Interviewer: The target is a YxeA family protein from Lactobacillaceae: MRKWIYALVALIVVGLGFGWYQYEYGGQSYYTKITTKGERQVRTADNGDKYIDYQYKLPAYNKAGDKRTVDFNGNKERPLKRNAYLQLKVSRQKGVISWQAVTKGDVPAKATAKLDE

The starting minibinder is: MPPYLYALFQAMYGSQEGRYNQLALREYRKNPEAPGGFRLPPEYERFVRRLSPEEIEMLLEMFEEMDRQQEEFYEDD

Folding the sequences together gives this model.
């Protein structure tokens, strides 16, 4: 009887830990608009080769219109076009974990309203 | 397309170090014994190193296809 109580408590602790992990590390969708050229960076790979990327620090908004500053890389040697819209997955703990370009129509209305101010 | 491969692709392509991971994957294909690593959590890196050559090629094809699809969002040379 008491063994089942301990097992139930363990399940609850695991569930709370998983829920906290999803809240802190799981991505939430945010949207931004490319309003700058980005900061050009020359980086060095582990093998010594140099490569170019562009870094962006921009305001982003979720579907409710909540603002968060995001920091991410363009992942190419060329900057992103001005006025491109991106969807980002943003973790509270890790920041931007991934992003992709989207059309304006894919951006939630509240986020578009903020981005096009 | 296996779901685990898609998850790996998403972790590598769009990340803060996506450019580096793309270059590292190309180097890994040429020489799996090359020094250096990926910019991934260790469990993901171990998983990449267990992939078959065919799975590595599938990842590289996904990178190339995404690059083609996203080309219009980057400024011209």
């Amino acid at each position: 009887m008491r063994k089942w109580i301990y097992a139930l408590v363990a399940l609850i602790v695991v569930g709370l830990g998983f829920g906290w992990y999803q809240y802190e590390y799981g991505g939430q969708s945010y949207y931004t608009k490319i309003t700058t050229k980005g900061e050009r960076q020359v980086r060095t790979a582990d093998n010594g080769d140099k490569y170019i990327d562009y870094q962006y620090k921009l305001p982003a908004y979720n579907k409710a219109g909540d603002k968060r500053t995001v920091d991410f890389n363009g992942n190419k040697e060329r900057p992103l076009k001005r006025n491109a819209y991106l969807q980002l997955k943003v973790s509270r703990q890790k920041g931007v974990i991934s992003w992709q370009a989207v059309t304006k129509g894919d951006v939630p209305a509240k986020a578009t309203a903020k981005l096009d101010e | 397309m296996p779901p685990y491969l898609y998850a790996l692709f998403q972790a590598m392509y769009g990340s803060q170090e996506g450019r580096y991971n793309q270059l590292a994957l190309r180097e890994y294909r040429k020489n799996p014994e090359a020094p250096g690593g990926f910019r991934l959590p260790p469990e993901y890196e171990r998983f990449v190193r267990r992939l078959s050559p065919e799975e590595i090629e599938m990842l590289l094809e996904m990178f190339e296809e995404m690059d083609r699809q996203q080309e219009e969002f980057y400024e011209d040379d």

Designer: Every structure and outcome here is a prediction, not a measurement.

Interviewer: The first mutant has E to P at position 75. This binder loop glutamate forms a salt bridge with target K37, rests against P79 and K81, and makes backbone hydrogen bonds to R78 and P79. What do you predict for target engagement?

Designer: Probably weaker engagement, so the starting design remains the baseline. The mutant cannot be placed reliably on the target, leaving its contacts unknown. Proline lacks both the charge and the backbone NH, and either loss might matter.

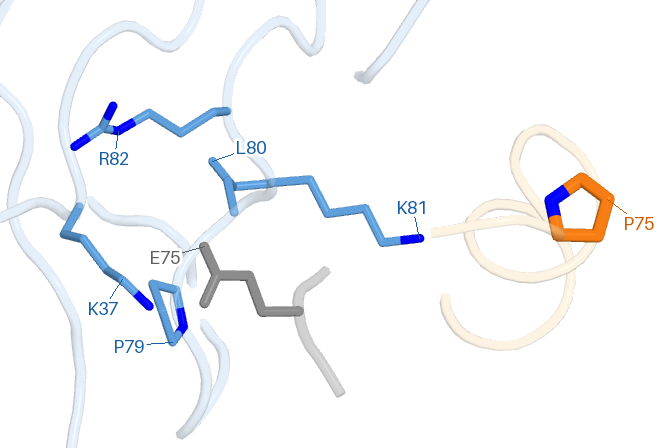
E to P at position 75, overlaid on the earlier pose near target K37, P79 and K81, with the old side chain gray, the new one orange and target residues blue. The close-ups each come from a single predicted structure, whose polar contacts are dashed; the description keeps to bonds found in a majority of the models.

Interviewer: Does replacing that same glutamate, E to F at position 75, leave binding intact?

Designer: No, it impairs predicted binding, and again the placement is uncertain. Phenylalanine has a backbone NH, so the two mutants together suggest that the glutamate side chain itself is useful. E75 stays.

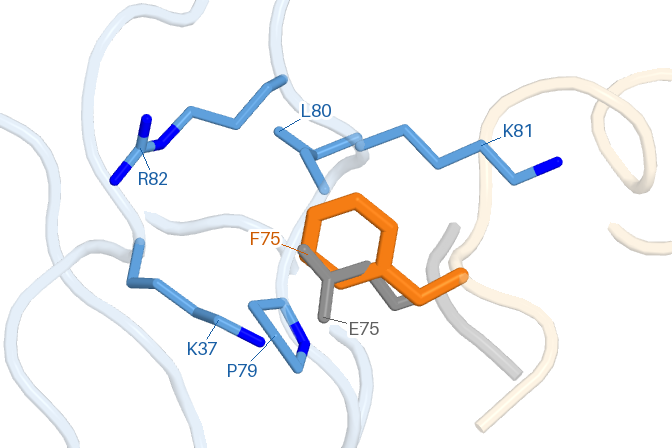
E to F at position 75, overlaid on the earlier pose near target K37, P79 and K81.

Interviewer: The neighboring aspartate only grazes target R78. Which direction does binding move with D to L at position 76?

Designer: Nowhere; the prediction stays flat and the baseline stands. Leucine also just brushes R78, probably too lightly for its chemistry to matter. Elsewhere, binder Q16 gains a hydrogen bond to the target's V96 backbone, while binder E17 loses its salt bridge with target R43.

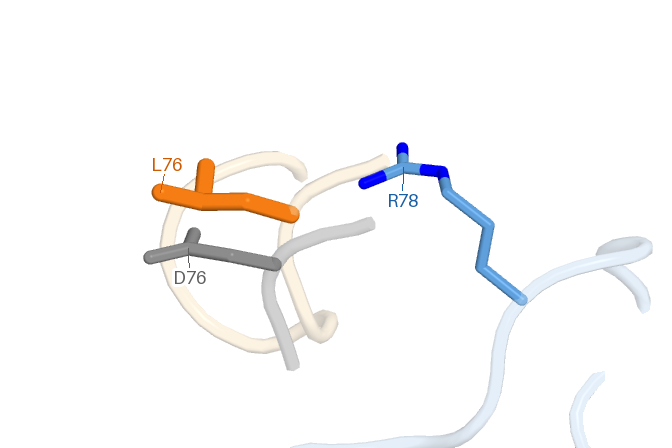
D to L at position 76, beside target R78.

Interviewer: True or false: A to I at position 34, a loop site with no stable target contact, would favor binding.

Designer: False; modelled binding is unaffected, so alanine stays. Isoleucine finds no lasting partner either. Binder F38 settles against target A45 and D49, while binder Y20 and G37 lose hydrogen bonds to target D46.

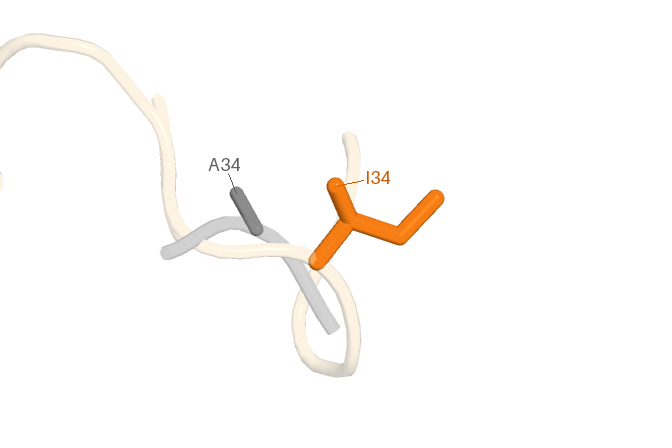
A to I at position 34, with no target residue near enough to show.

Interviewer: Binder G36 skims target D46, and binder R39 forms a salt bridge with it. Is binding lower or higher after G to M at position 36 plus R to A at position 39?

Designer: Neither; it is predicted to be essentially the same, and the pair is dropped. Methionine lies against target A45, D46 and N47, while alanine holds no contact. New packing may offset the lost salt bridge, or both may matter little.

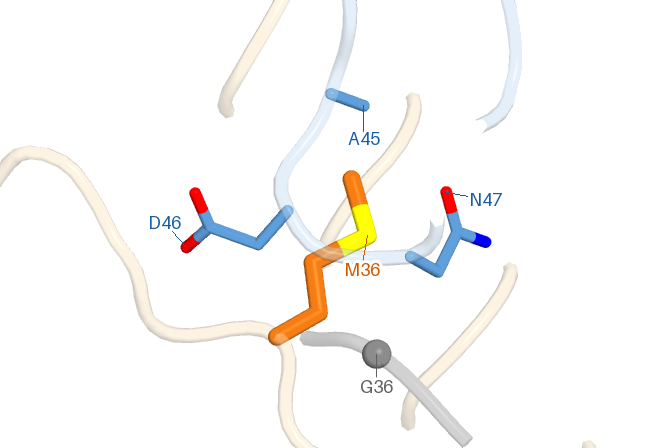
G to M at position 36, with target A45, D46 and N47.

Interviewer: Binder Y20, in helix 2, touches target A45 and Y51 and hydrogen-bonds to D46. Should I worry about Y to F at position 20?

Designer: No, it seems to leave predicted binding alone, and the baseline keeps tyrosine. Phenylalanine retains the Y51 contact. Binder G37 and R39 let go of target D46, while binder F38 meets target A45, D49 and Y51. The hydroxyl looks dispensable.

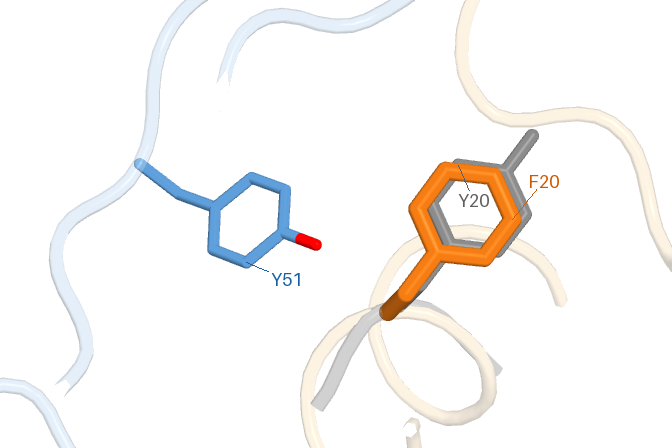
Y to F at position 20, against target Y51.

Interviewer: Binder F73, in helix 4, touches target A101 and pairs its backbone with that of K81. Predict the consequence of F to Y at position 73.

Designer: Probably no change in engagement, so it is not adopted. Tyrosine makes the same contacts, and its hydroxyl apparently adds nothing useful.

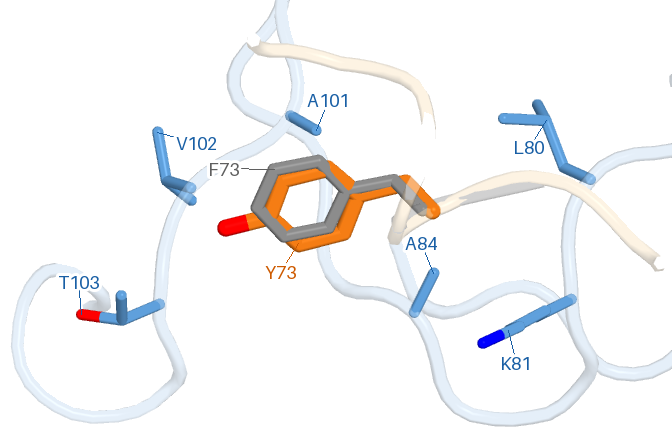
F to Y at position 73, near target L80, K81, A84 and A101.

Interviewer: Does removing that ring beside target A101, with F to L at position 73, leave binding intact?

Designer: Yes, and it improves predicted binding, making this mutant the baseline. Leucine keeps the K81 bond and nestles among target L80, W99 and A101. A smaller, branched side chain probably fits this hydrophobic patch better than either ring. Binder Y13 also gains a hydrogen bond to target K76, and binder Q16 a backbone pairing with target I97, although binder E17 loses its bridge to target R43.

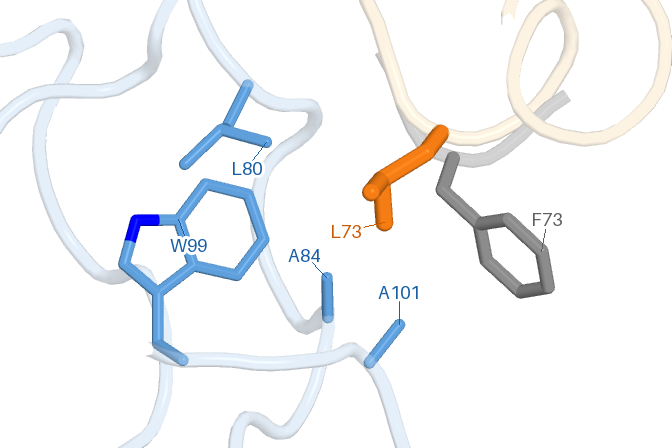
F to L at position 73, among target L80, A84, W99 and A101.

Interviewer: Binder Q16 now lies against target F72 and V96 and hydrogen-bonds with D71, N73 and I97. Its loop neighbor E17 has no lasting contact. Which way does binding move with Q to N at position 16 and E to N at position 17?

Designer: Upward, by a large predicted margin, and both substitutions join the baseline. N16 gives up the D71 bond but keeps the other partners, and N17 hydrogen-bonds to target N73. Binder R19 adds packing against target E77, binder G37 pairs backbones with target D46, and binder Y20 leaves target A45. Short, neutral amides may suit close hydrogen bonding along this target strand, but neither substitution can be credited alone.

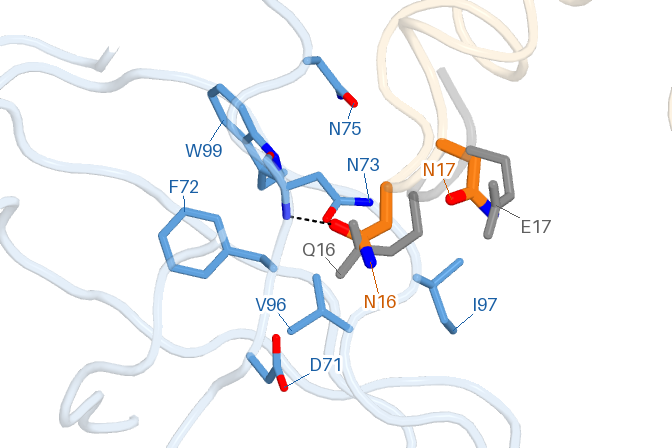
Q to N at position 16 and E to N at position 17, with target F72, N73, V96 and I97.

Interviewer: In this baseline, binder E75 touches target P79 and K81, and its backbone bonds to R78 and P79. True or false: E to W at position 75 would favor binding.

Designer: False; it is predicted to disfavor binding strongly, so E75 stays. Tryptophan reaches target T35, T36, K37, P79 and R82 and bonds to the L80 backbone, but the binder shifts. Although binder D77 gains a salt bridge with target K37, binder L73 loses its packing against target L80 and A101, as does binder D67 against target K76. Accommodating the bulky ring seems to disrupt better contacts.

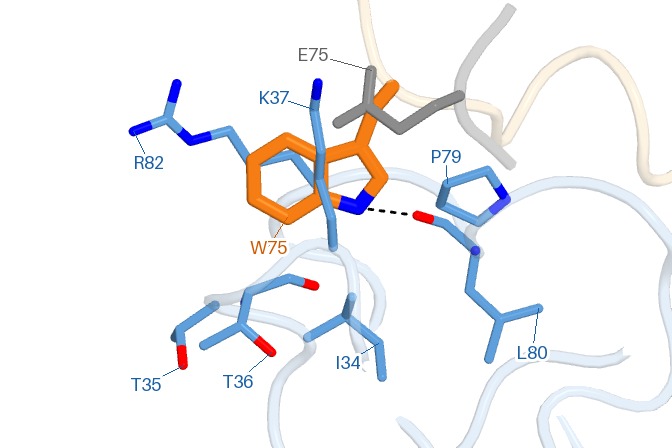
E to W at position 75, near target T35, T36, K37, P79 and R82.

Interviewer: Binder A34 still has no regular partner. Is binding lower or higher after A to R at position 34?

Designer: Neither; computed binding is about the same, as with isoleucine, and the baseline holds. Arginine makes no stable contact, probably because the site is too far from the target.

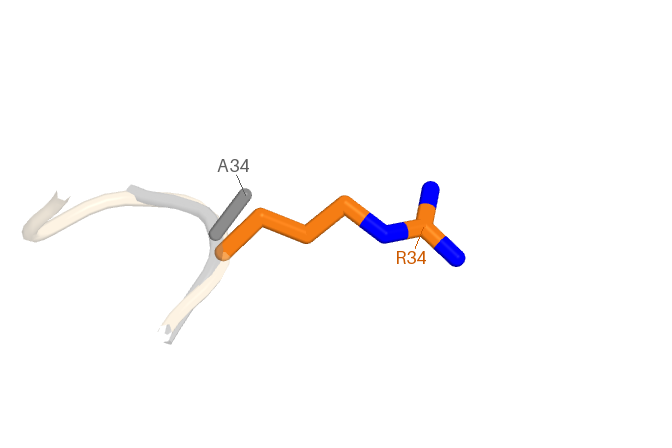
A to R at position 34, with no target residue within drawing range.

Interviewer: Binder L23, in helix 2, leans on target Y51. I'm worried L to I at position 23 might wreck binding. Should I be?

Designer: No, binding is expected to hold steady, and leucine stays. Isoleucine also reaches Y51, which suggests that this hydrophobic contact tolerates either branching pattern.

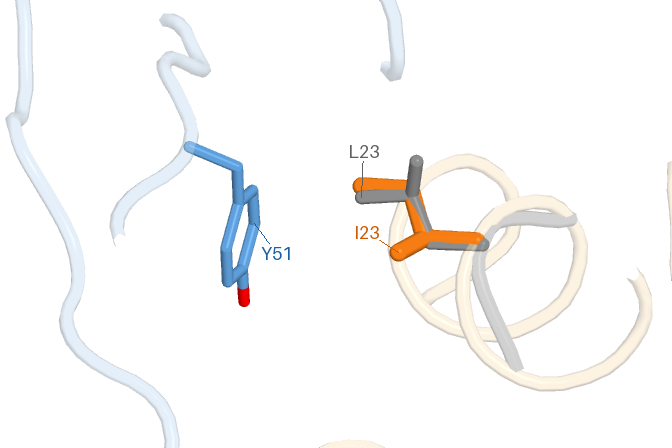
L to I at position 23, against target Y51.

Interviewer: Binder Y20 also rests on target Y51, while binder Q70 hardly reaches target K76. What do you predict for Y to V at position 20 with Q to Y at position 70?

Designer: Probably much weaker engagement, so neither is kept. Valine still touches Y51, and the new tyrosine contacts target A101 and bonds to its backbone. However, binder N17 loses its hydrogen bond to target N73. That loss may contribute, but I cannot tell whether the smaller residue at 20, the larger one at 70 or both are responsible.

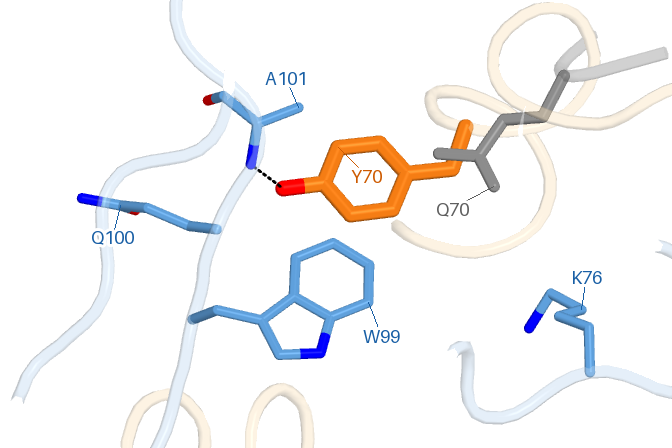
Q to Y at position 70, near target K76, W99, Q100 and A101.

Interviewer: Binder Y13, in helix 1, hydrogen-bonds to target K76. Does Y to L at position 13 leave binding intact?

Designer: No, it severely impairs modelled binding, and tyrosine stays. Leucine has no hydroxyl and makes no lasting contact. The binder shifts, losing backbone bonds from its G14 and S15 to target W99 and N75 respectively, along with the packing of its N16 against target F72. Binder Y6 gains a bond to the target's G17 backbone, apparently without compensating. Y13 probably helps hold the adjoining loop in place.

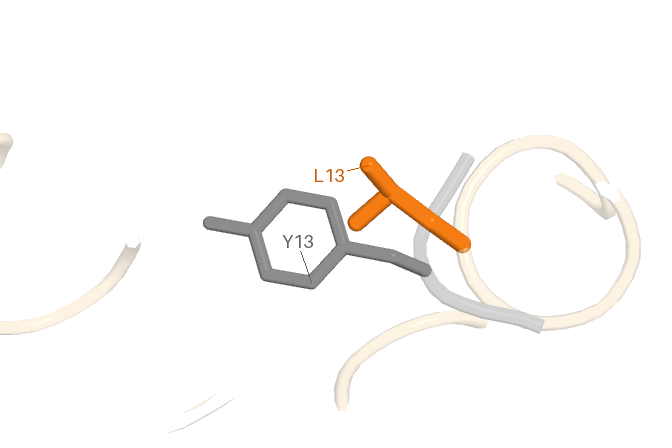
Y to L at position 13, with no target residue close enough to appear.

Interviewer: Binder E75 still lies against target P79 and K81, and binder D77 forms a salt bridge with target R78. Where does binding go with E to S at position 75 and D to L at position 77?

Designer: Sharply downward in the prediction, so the baseline stands. Serine keeps the backbone bonds and the P79 contact but loses K81. Leucine rests against R78 and P79 without the salt bridge, and binder G37 loses its backbone pairing with target D46. Removing two acids beside a basic target loop is a plausible cause, though their effects cannot be separated.

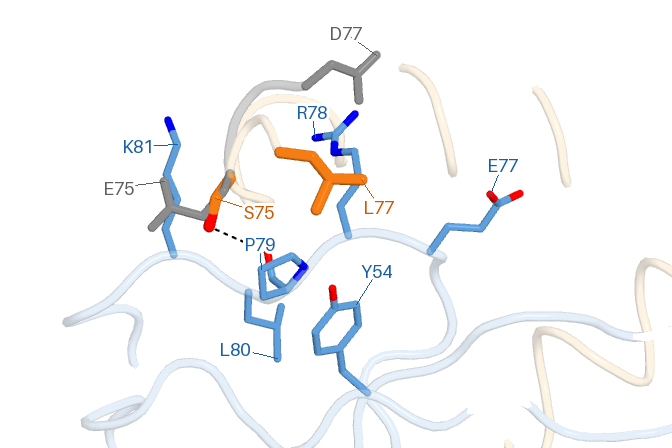
E to S at position 75 and D to L at position 77, near target R78, P79 and K81.

Interviewer: Binder E72 holds target K81 through a backbone hydrogen bond and a salt bridge. True or false: E to D at position 72 would favor binding.

Designer: False; predicted binding is essentially unaffected, and glutamate stays. The shorter aspartate keeps only the backbone bond, while binder R39 gains a salt bridge with target D46. The lost bridge may be minor, or offset by the new one.

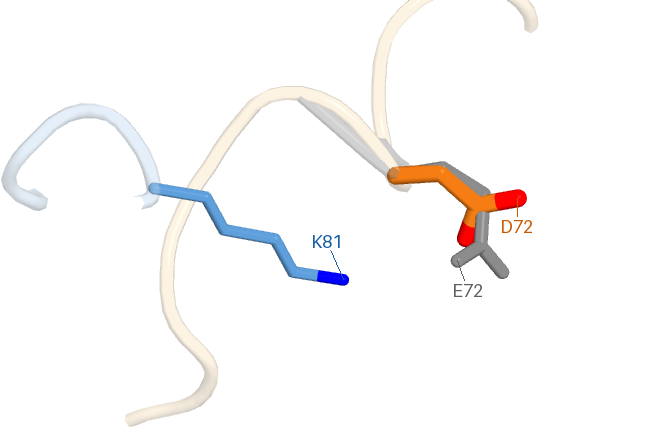
E to D at position 72, beside target K81.

Interviewer: Which design comes out best overall?

Designer: The one combining Q to N at position 16, E to N at position 17 and F to L at position 73. It is predicted to bind far better than the start, with a confidently modelled interface: MPPYLYALFQAMYGSNNGRYNQLALREYRKNPEAPGGFRLPPEYERFVRRLSPEEIEMLLEMFEEMDRQQEELYEDD

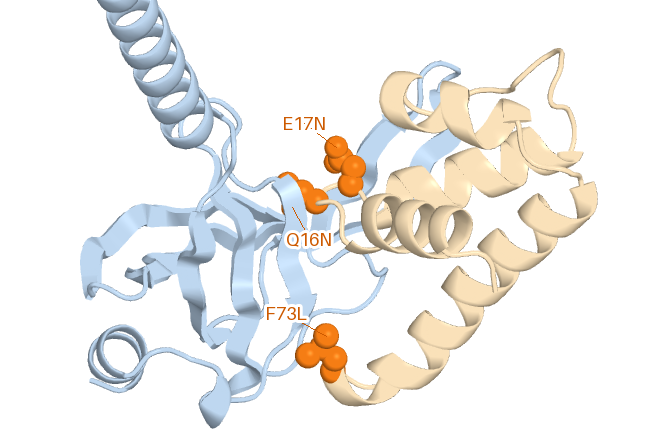
The final complex, with the target pale blue, the binder pale orange and the side chains that differ from the start as orange spheres.

Interviewer: So what does this target want from a binder?

Designer: The predictions favor two main contact regions. One spans binder positions 13 to 19: tyrosine at 13 to bond with target K76, the asparagine pair at 16 and 17 beside target N73, and a backbone placed to bond with target N73, N75, I97 and W99. Nearby, binder positions 20 and 23 cover target Y51, with tyrosine or phenylalanine acceptable at 20 and leucine or isoleucine at 23.

The other region is the end of helix 4 and the tail. Here the predictions favor leucine over an aromatic ring at 73, against target L80, W99 and A101. They also favor keeping glutamate at 75, and perhaps aspartate at 77, beside the target's basic loop. Binder R19, F38, D67, E71 and Y74 make contacts too, but no mutant tests them.

Avoid leucine at 13, proline or large aromatics at 75, valine at 20 combined with tyrosine at 70, and serine at 75 combined with leucine at 77. Peripheral positions 34 and 76 show no predicted gain, and extra contacts at one residue seem not to pay when they displace established ones.